User: The target is tissue inhibitor of metalloproteinase from Litoreibacter: MISRKITATTAALAALLALPLAAQTTQCTFTTECFESESCTDTSFSMAIEQTEGKTALVSDAETVTASVGGSDTVRVYVGVTDSAFHLMSRAADGTARYSTHLYEGPMVVSYLGNCEGAD

The starting nanobody is: EVQLVESGGGLVQPGGSLTLSCAASGFTLSSFSVAWYRQAPGKKRELVAGISYLGSAAYMDSVKGRFTISRDNAKNSVYLQMNSLRAEDTAVYYCAAFSAGQSPKLYWGQGTLVTVSS

Reply: All structures and binding effects here are predicted by a model, not measured in experiments.

User: The starting design has no reliable pose, so its CDR2 residue Y59 has no clear contacts. Does Y59F do anything to binding at all?

Reply: Yes, it is predicted to weaken it. The binder still cannot be placed reliably once the hydroxyl is gone, so contacts do not explain the drop. The start remains the working design.

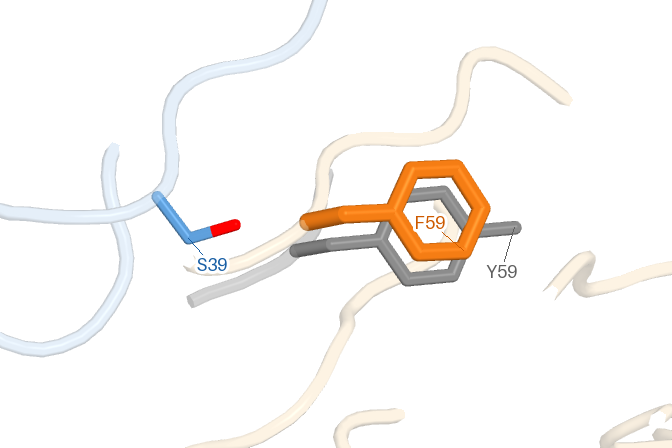
Y59F near target S39, with the old side chain gray, the new one orange and the target blue. Each close-up shows one of several predicted models, with close polar atoms joined by dashes; the description keeps to bonds found in a majority of the models.

User: Binder G101, in CDR3, also has no assignable contacts. Would you expect G101N to destabilise the complex?

Reply: No, the complex is likely much more stable, and this candidate becomes the working design. A defined pose appears, with N101 hydrogen-bonding to the backbone of target S44 and resting against target F45. Asparagine supplies an amide that glycine lacks and may also restrain the loop.

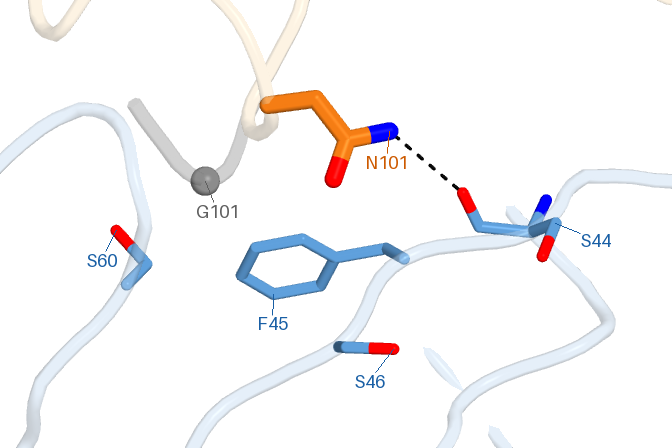
G101N with target S44, F45, S46 and S60.

User: In CDR2, S56 lies against target T41 and D42 and hydrogen-bonds to the latter's backbone. Does S56M retain, exceed or fall short of the working design's binding?

Reply: It is predicted to fall far short, with no dependable pose. Methionine has no hydroxyl and may be too long for this close approach to a polar loop.

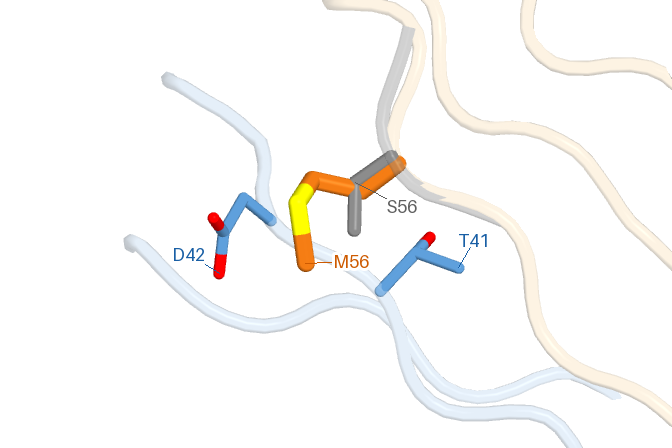
S56M laid onto the earlier pose, beside target T41 and D42.

User: S52, also in CDR2, hydrogen-bonds to the backbone of target D42 too. Does S52K affect binding?

Reply: Yes, predicted binding is much weaker, and the pose becomes uncertain. Lysine could in principle pair with an aspartate, but probably cannot fit where serine sits.

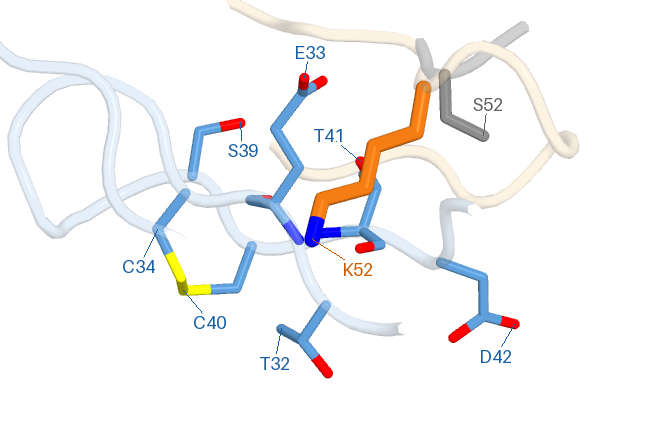
S52K laid onto the earlier pose, near target E33, T41 and D42.

User: F98 in CDR3 sits against target F35, T101, L103 and V110. Would F98M destabilise the complex?

Reply: Yes, likely severely, and no convincing pose remains. Methionine is hydrophobic too, but this patch of target strands may need the broad, rigid face of a ring.

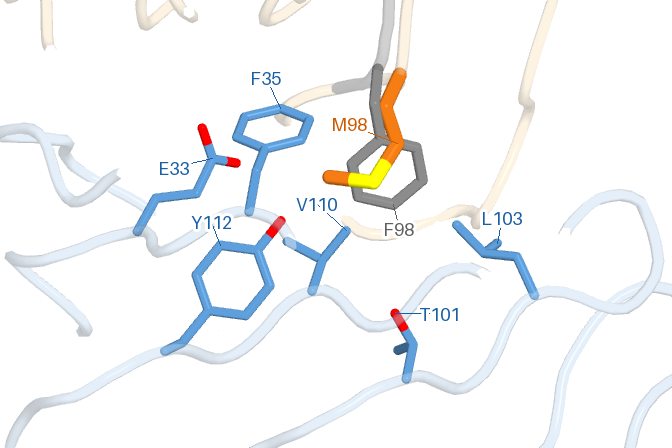
F98M with target F35, T101, L103 and V110.

User: Binder N101 bonds to the backbone of target S44 and touches target F45. How does N101M compare with the working design?

Reply: Its modelled binding falls far short. Methionine still touches target F45, but the hydrogen bond disappears, as does a contact between binder W108 and target M108. That suggests the position needs a polar group as well as bulk.

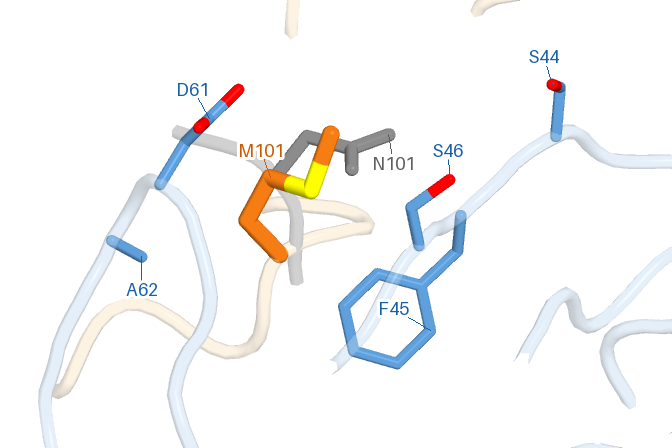
N101M with target S44, F45 and D61.

User: Back at binder S52, with its bond to the backbone of target D42, does S52D make any difference?

Reply: Yes, it greatly weakens predicted binding and leaves the placement unresolved. A carboxylate probably repels target D42, and it cannot donate a hydrogen bond as serine can.

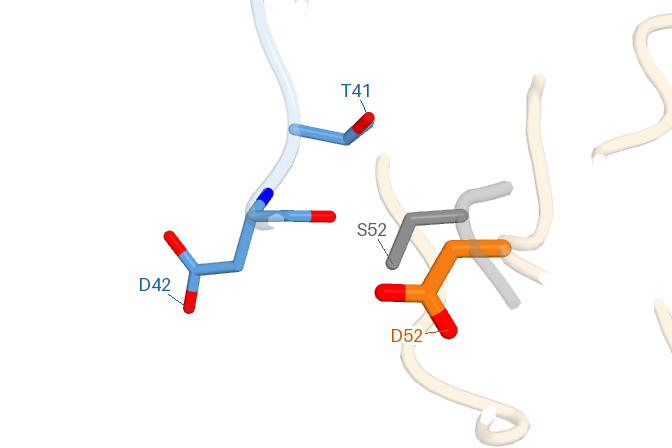
S52D beside target T41 and D42.

User: In CDR3, F98 covers target F35, T101, L103 and V110, while the backbone of binder P104 bonds to target S84. Would you expect F98L with P104A to destabilise the complex?

Reply: Yes, it is likely destabilised. Leucine trades target T101 for M108, while alanine keeps the backbone bond and touches target E63. Binder Q102 and S103 gain contacts with target E63 and T101 respectively, but binder A100 leaves target F45 and Y112, and binder N101 loses its bond to target S44. The loop seems to settle less favorably, though neither mutation can be blamed alone.

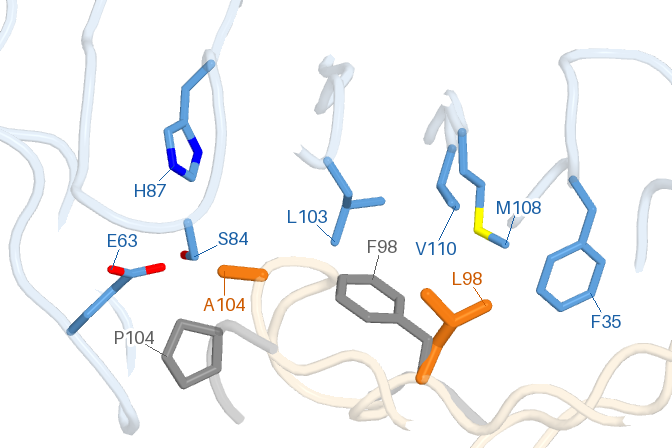
F98L and P104A with target F35, E63, S84, L103, M108 and V110.

User: Binder S56 touches target T41 and bonds to the backbone of target D42. Does S56A match, beat or trail the working design?

Reply: It trails far behind in predicted binding, without a trustworthy pose. Since small alanine fares badly as well as long methionine, the missing hydroxyl may matter more than size.

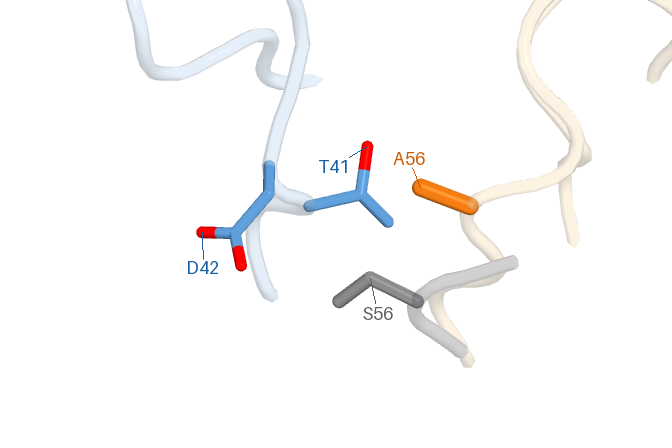
S56A beside target T41 and D42.

User: A58 in CDR2 touches target S39, and L106 in CDR3 touches target L103 and M108. Do A58Q and L106F together change binding?

Reply: Yes, they are predicted to weaken it sharply, and the binder has no settled position. Both side chains grow, so crowding is plausible, but their effects cannot be separated.

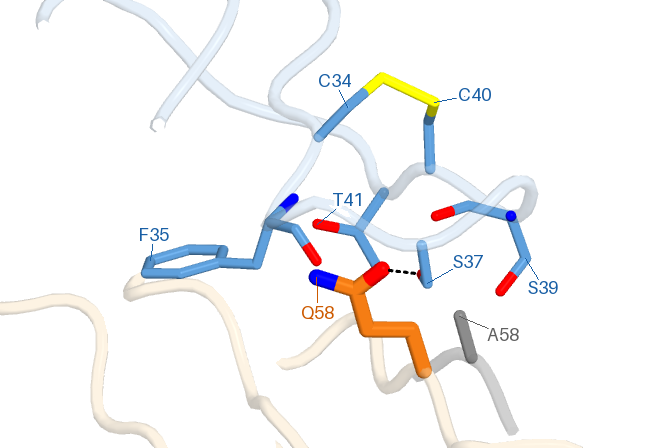
A58Q with target F35, S37, S39 and T41.

User: Would S52L, replacing the binder serine that bonds to the backbone of target D42, make the complex less stable?

Reply: Yes, likely far less stable, again with no reliable pose. Lysine, aspartate and leucine all do poorly here, which points to a need for serine's small size and hydroxyl. The working design still carries only G101N.

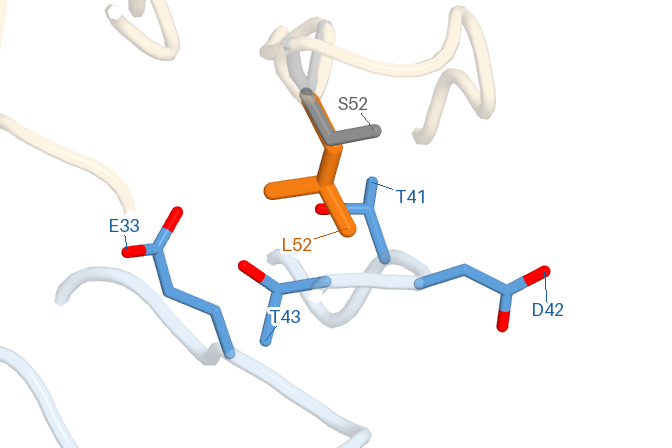
S52L laid onto the earlier pose, near target E33, T41, D42 and T43.

User: Y53 in CDR2 hydrogen-bonds to the backbone of target S44. Does Y53D retain, exceed or fall short of the working design's binding?

Reply: It is predicted to exceed it, so Y53D joins G101N in the working design. D53 hydrogen-bonds to target T43, although binder S56 loses its bond to the backbone of target D42, so that particular bond appears dispensable here. A short polar side chain may fit this target loop better than a bulky ring.

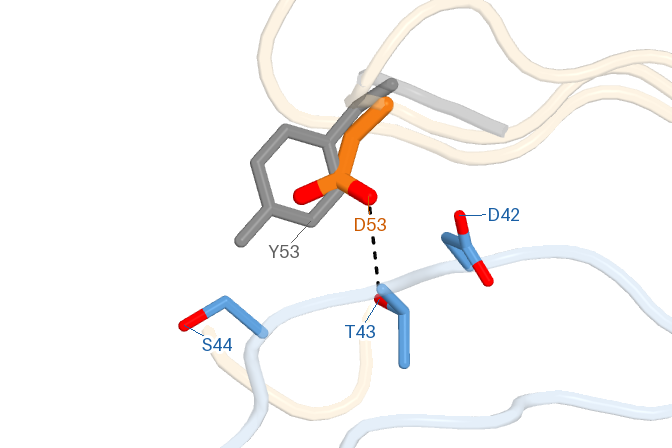
Y53D with target D42, T43 and S44.

User: Binder S52 still bonds to the backbone of target D42, and binder F98 covers target F35, T101, L103 and V110. Does S52N with F98K do anything to binding?

Reply: Yes, computed binding drops steeply, and no clear pose emerges. Burying lysine on a hydrophobic patch is probably costly, and asparagine may crowd the serine's site. Either or both could be responsible.

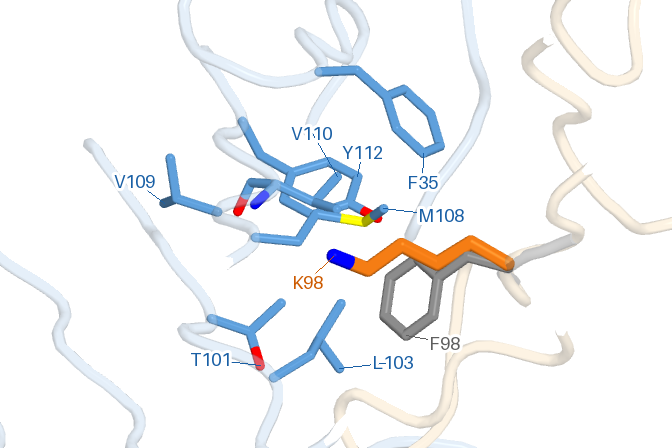
F98K laid onto the earlier pose, with target F35, T101, L103 and V110.

User: G50 in CDR2 only grazes target S39 and T41, and Q102 in CDR3 hardly reaches target A62. Would you expect G50R with Q102L to destabilise the complex?

Reply: No, it is likely stabilised, and both mutations enter the working design. R50 lies against target F35 and forms a salt bridge with target E38. L102 nestles among target M47, L58, V59, S60, E63, V65 and Y99.

The pose shifts as well. Binder Y37 switches its hydrogen bond from target E36 to E38, which binder L47 now touches, and binder S52 gains a bond to target D42. Binder S33 loses its bond to target E33, and binder A35 leaves target F35. Charge pairing and filling a largely hydrophobic pocket could both help, but this candidate isolates neither.

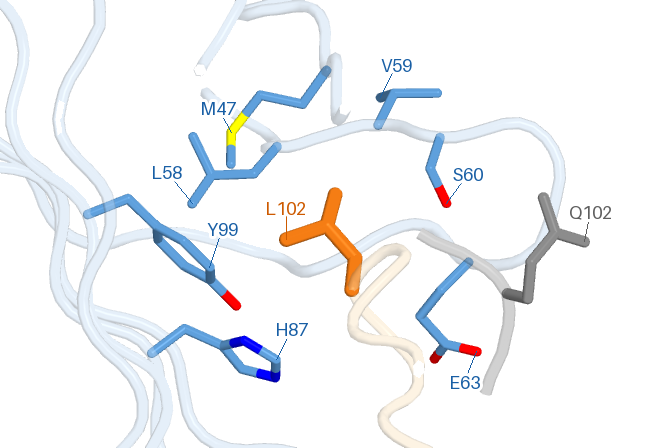
Q102L with the old binder laid onto the new pose, among target M47, L58, V59, S60, E63 and Y99.

User: Binder N101 now hydrogen-bonds to target S60 and D61, and its backbone also bonds to that serine. Does N101Y bind as well as the working design, better or worse?

Reply: Worse, by prediction. The backbone bond survives, but the side-chain bonds go, and binder D53 loses a bond to the backbone of target S44. The large ring probably cannot reproduce the compact amide's bonding geometry.

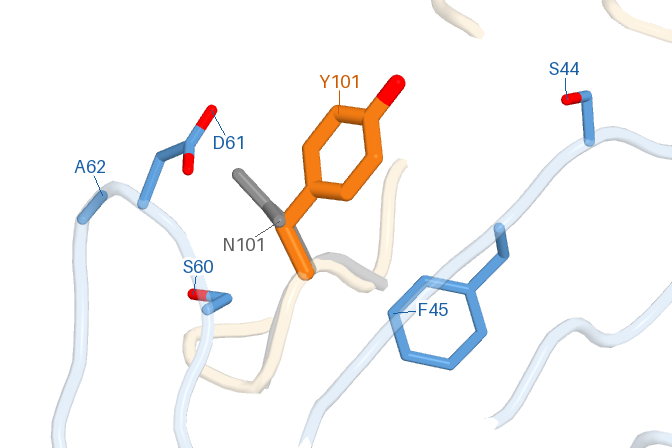
N101Y with target S44, F45, S60 and D61.

User: Binder F98 now rests on target F35, L103 and V110, while binder N101 bonds to target S60 and D61. Does F98L with N101S alter binding?

Reply: Yes, it is expected to weaken it greatly. Leucine keeps target F35 and V110 but loses L103, and serine merely brushes target F45 and Y99. Binder R50 swings its salt bridge from target E38 to E33, binder S33 leaves target F35 to bond with that same E33, and binder Y37 loses target E38. Shrinking both side chains may unseat the interface, though each one's share is unknown.

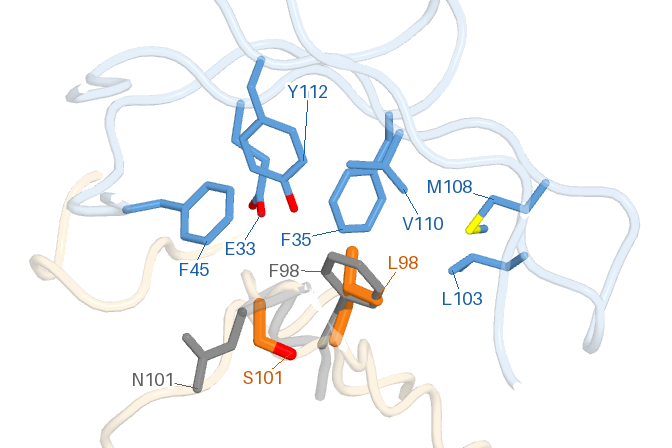
F98L and N101S with target E33, F35, F45, L103 and V110.

User: S33 in CDR1 touches target F35. Would S33K destabilise the complex?

Reply: Yes, it likely does. Lysine gains a salt bridge with target E33 and a hydrogen bond to target T43, but gives up target F35, and binder N101 loses its bond to target D61. The new polar contacts may not repay those losses.

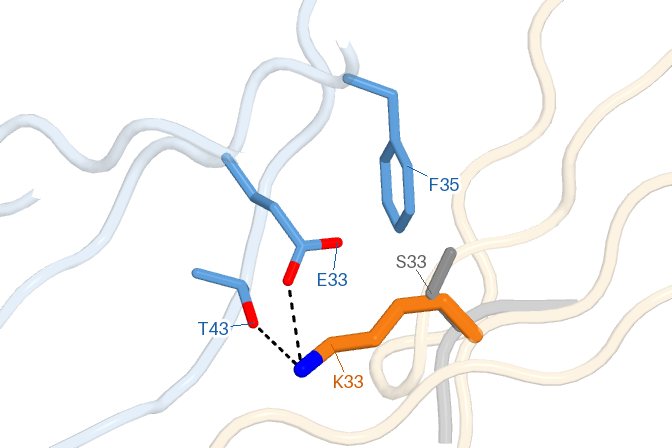
S33K with target E33, F35 and T43.

User: Which candidate ranks best overall?

Reply: The one carrying G50R, Y53D, G101N and Q102L. It is predicted to bind far better than the start and has a confidently modelled interface.

Its sequence is: EVQLVESGGGLVQPGGSLTLSCAASGFTLSSFSVAWYRQAPGKKRELVARISDLGSAAYMDSVKGRFTISRDNAKNSVYLQMNSLRAEDTAVYYCAAFSANLSPKLYWGQGTLVTVSS

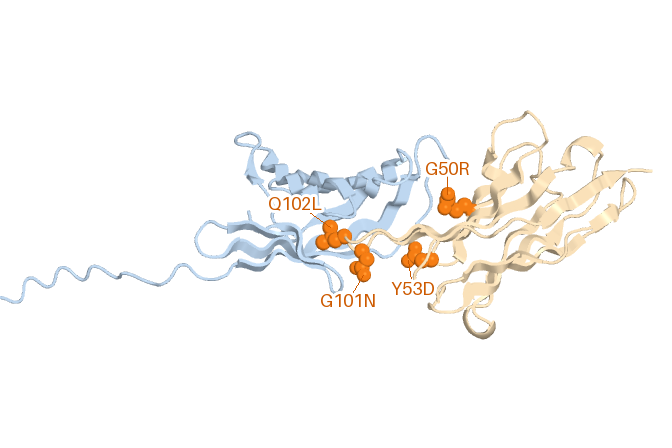
The whole final complex, with the target pale blue, the binder pale orange and the side chains that differ from the start as orange spheres.

User: What does this target want from a binder?

Reply: The predictions favor hydrophobic CDR3 side chains against the target's strands: aromatic F98 on target F35, L103 and V110, and L102 in the pocket around target M47, L58, V65 and Y99. Between them, binder position 101 does best with asparagine, whose amide bonds to target S60 and D61.

Along the target's acidic loop, they favor small polar CDR2 residues, with S52 and S56 bonding to target D42 and binder D53 to target T43 and S44. Binder R50 adds a positive charge opposite target E38, though its benefit is seen only together with L102.

They disfavor replacing either of those serines, giving up the ring at binder position 98, putting glycine, methionine or tyrosine at 101, or placing lysine at 33, even though it makes a new salt bridge.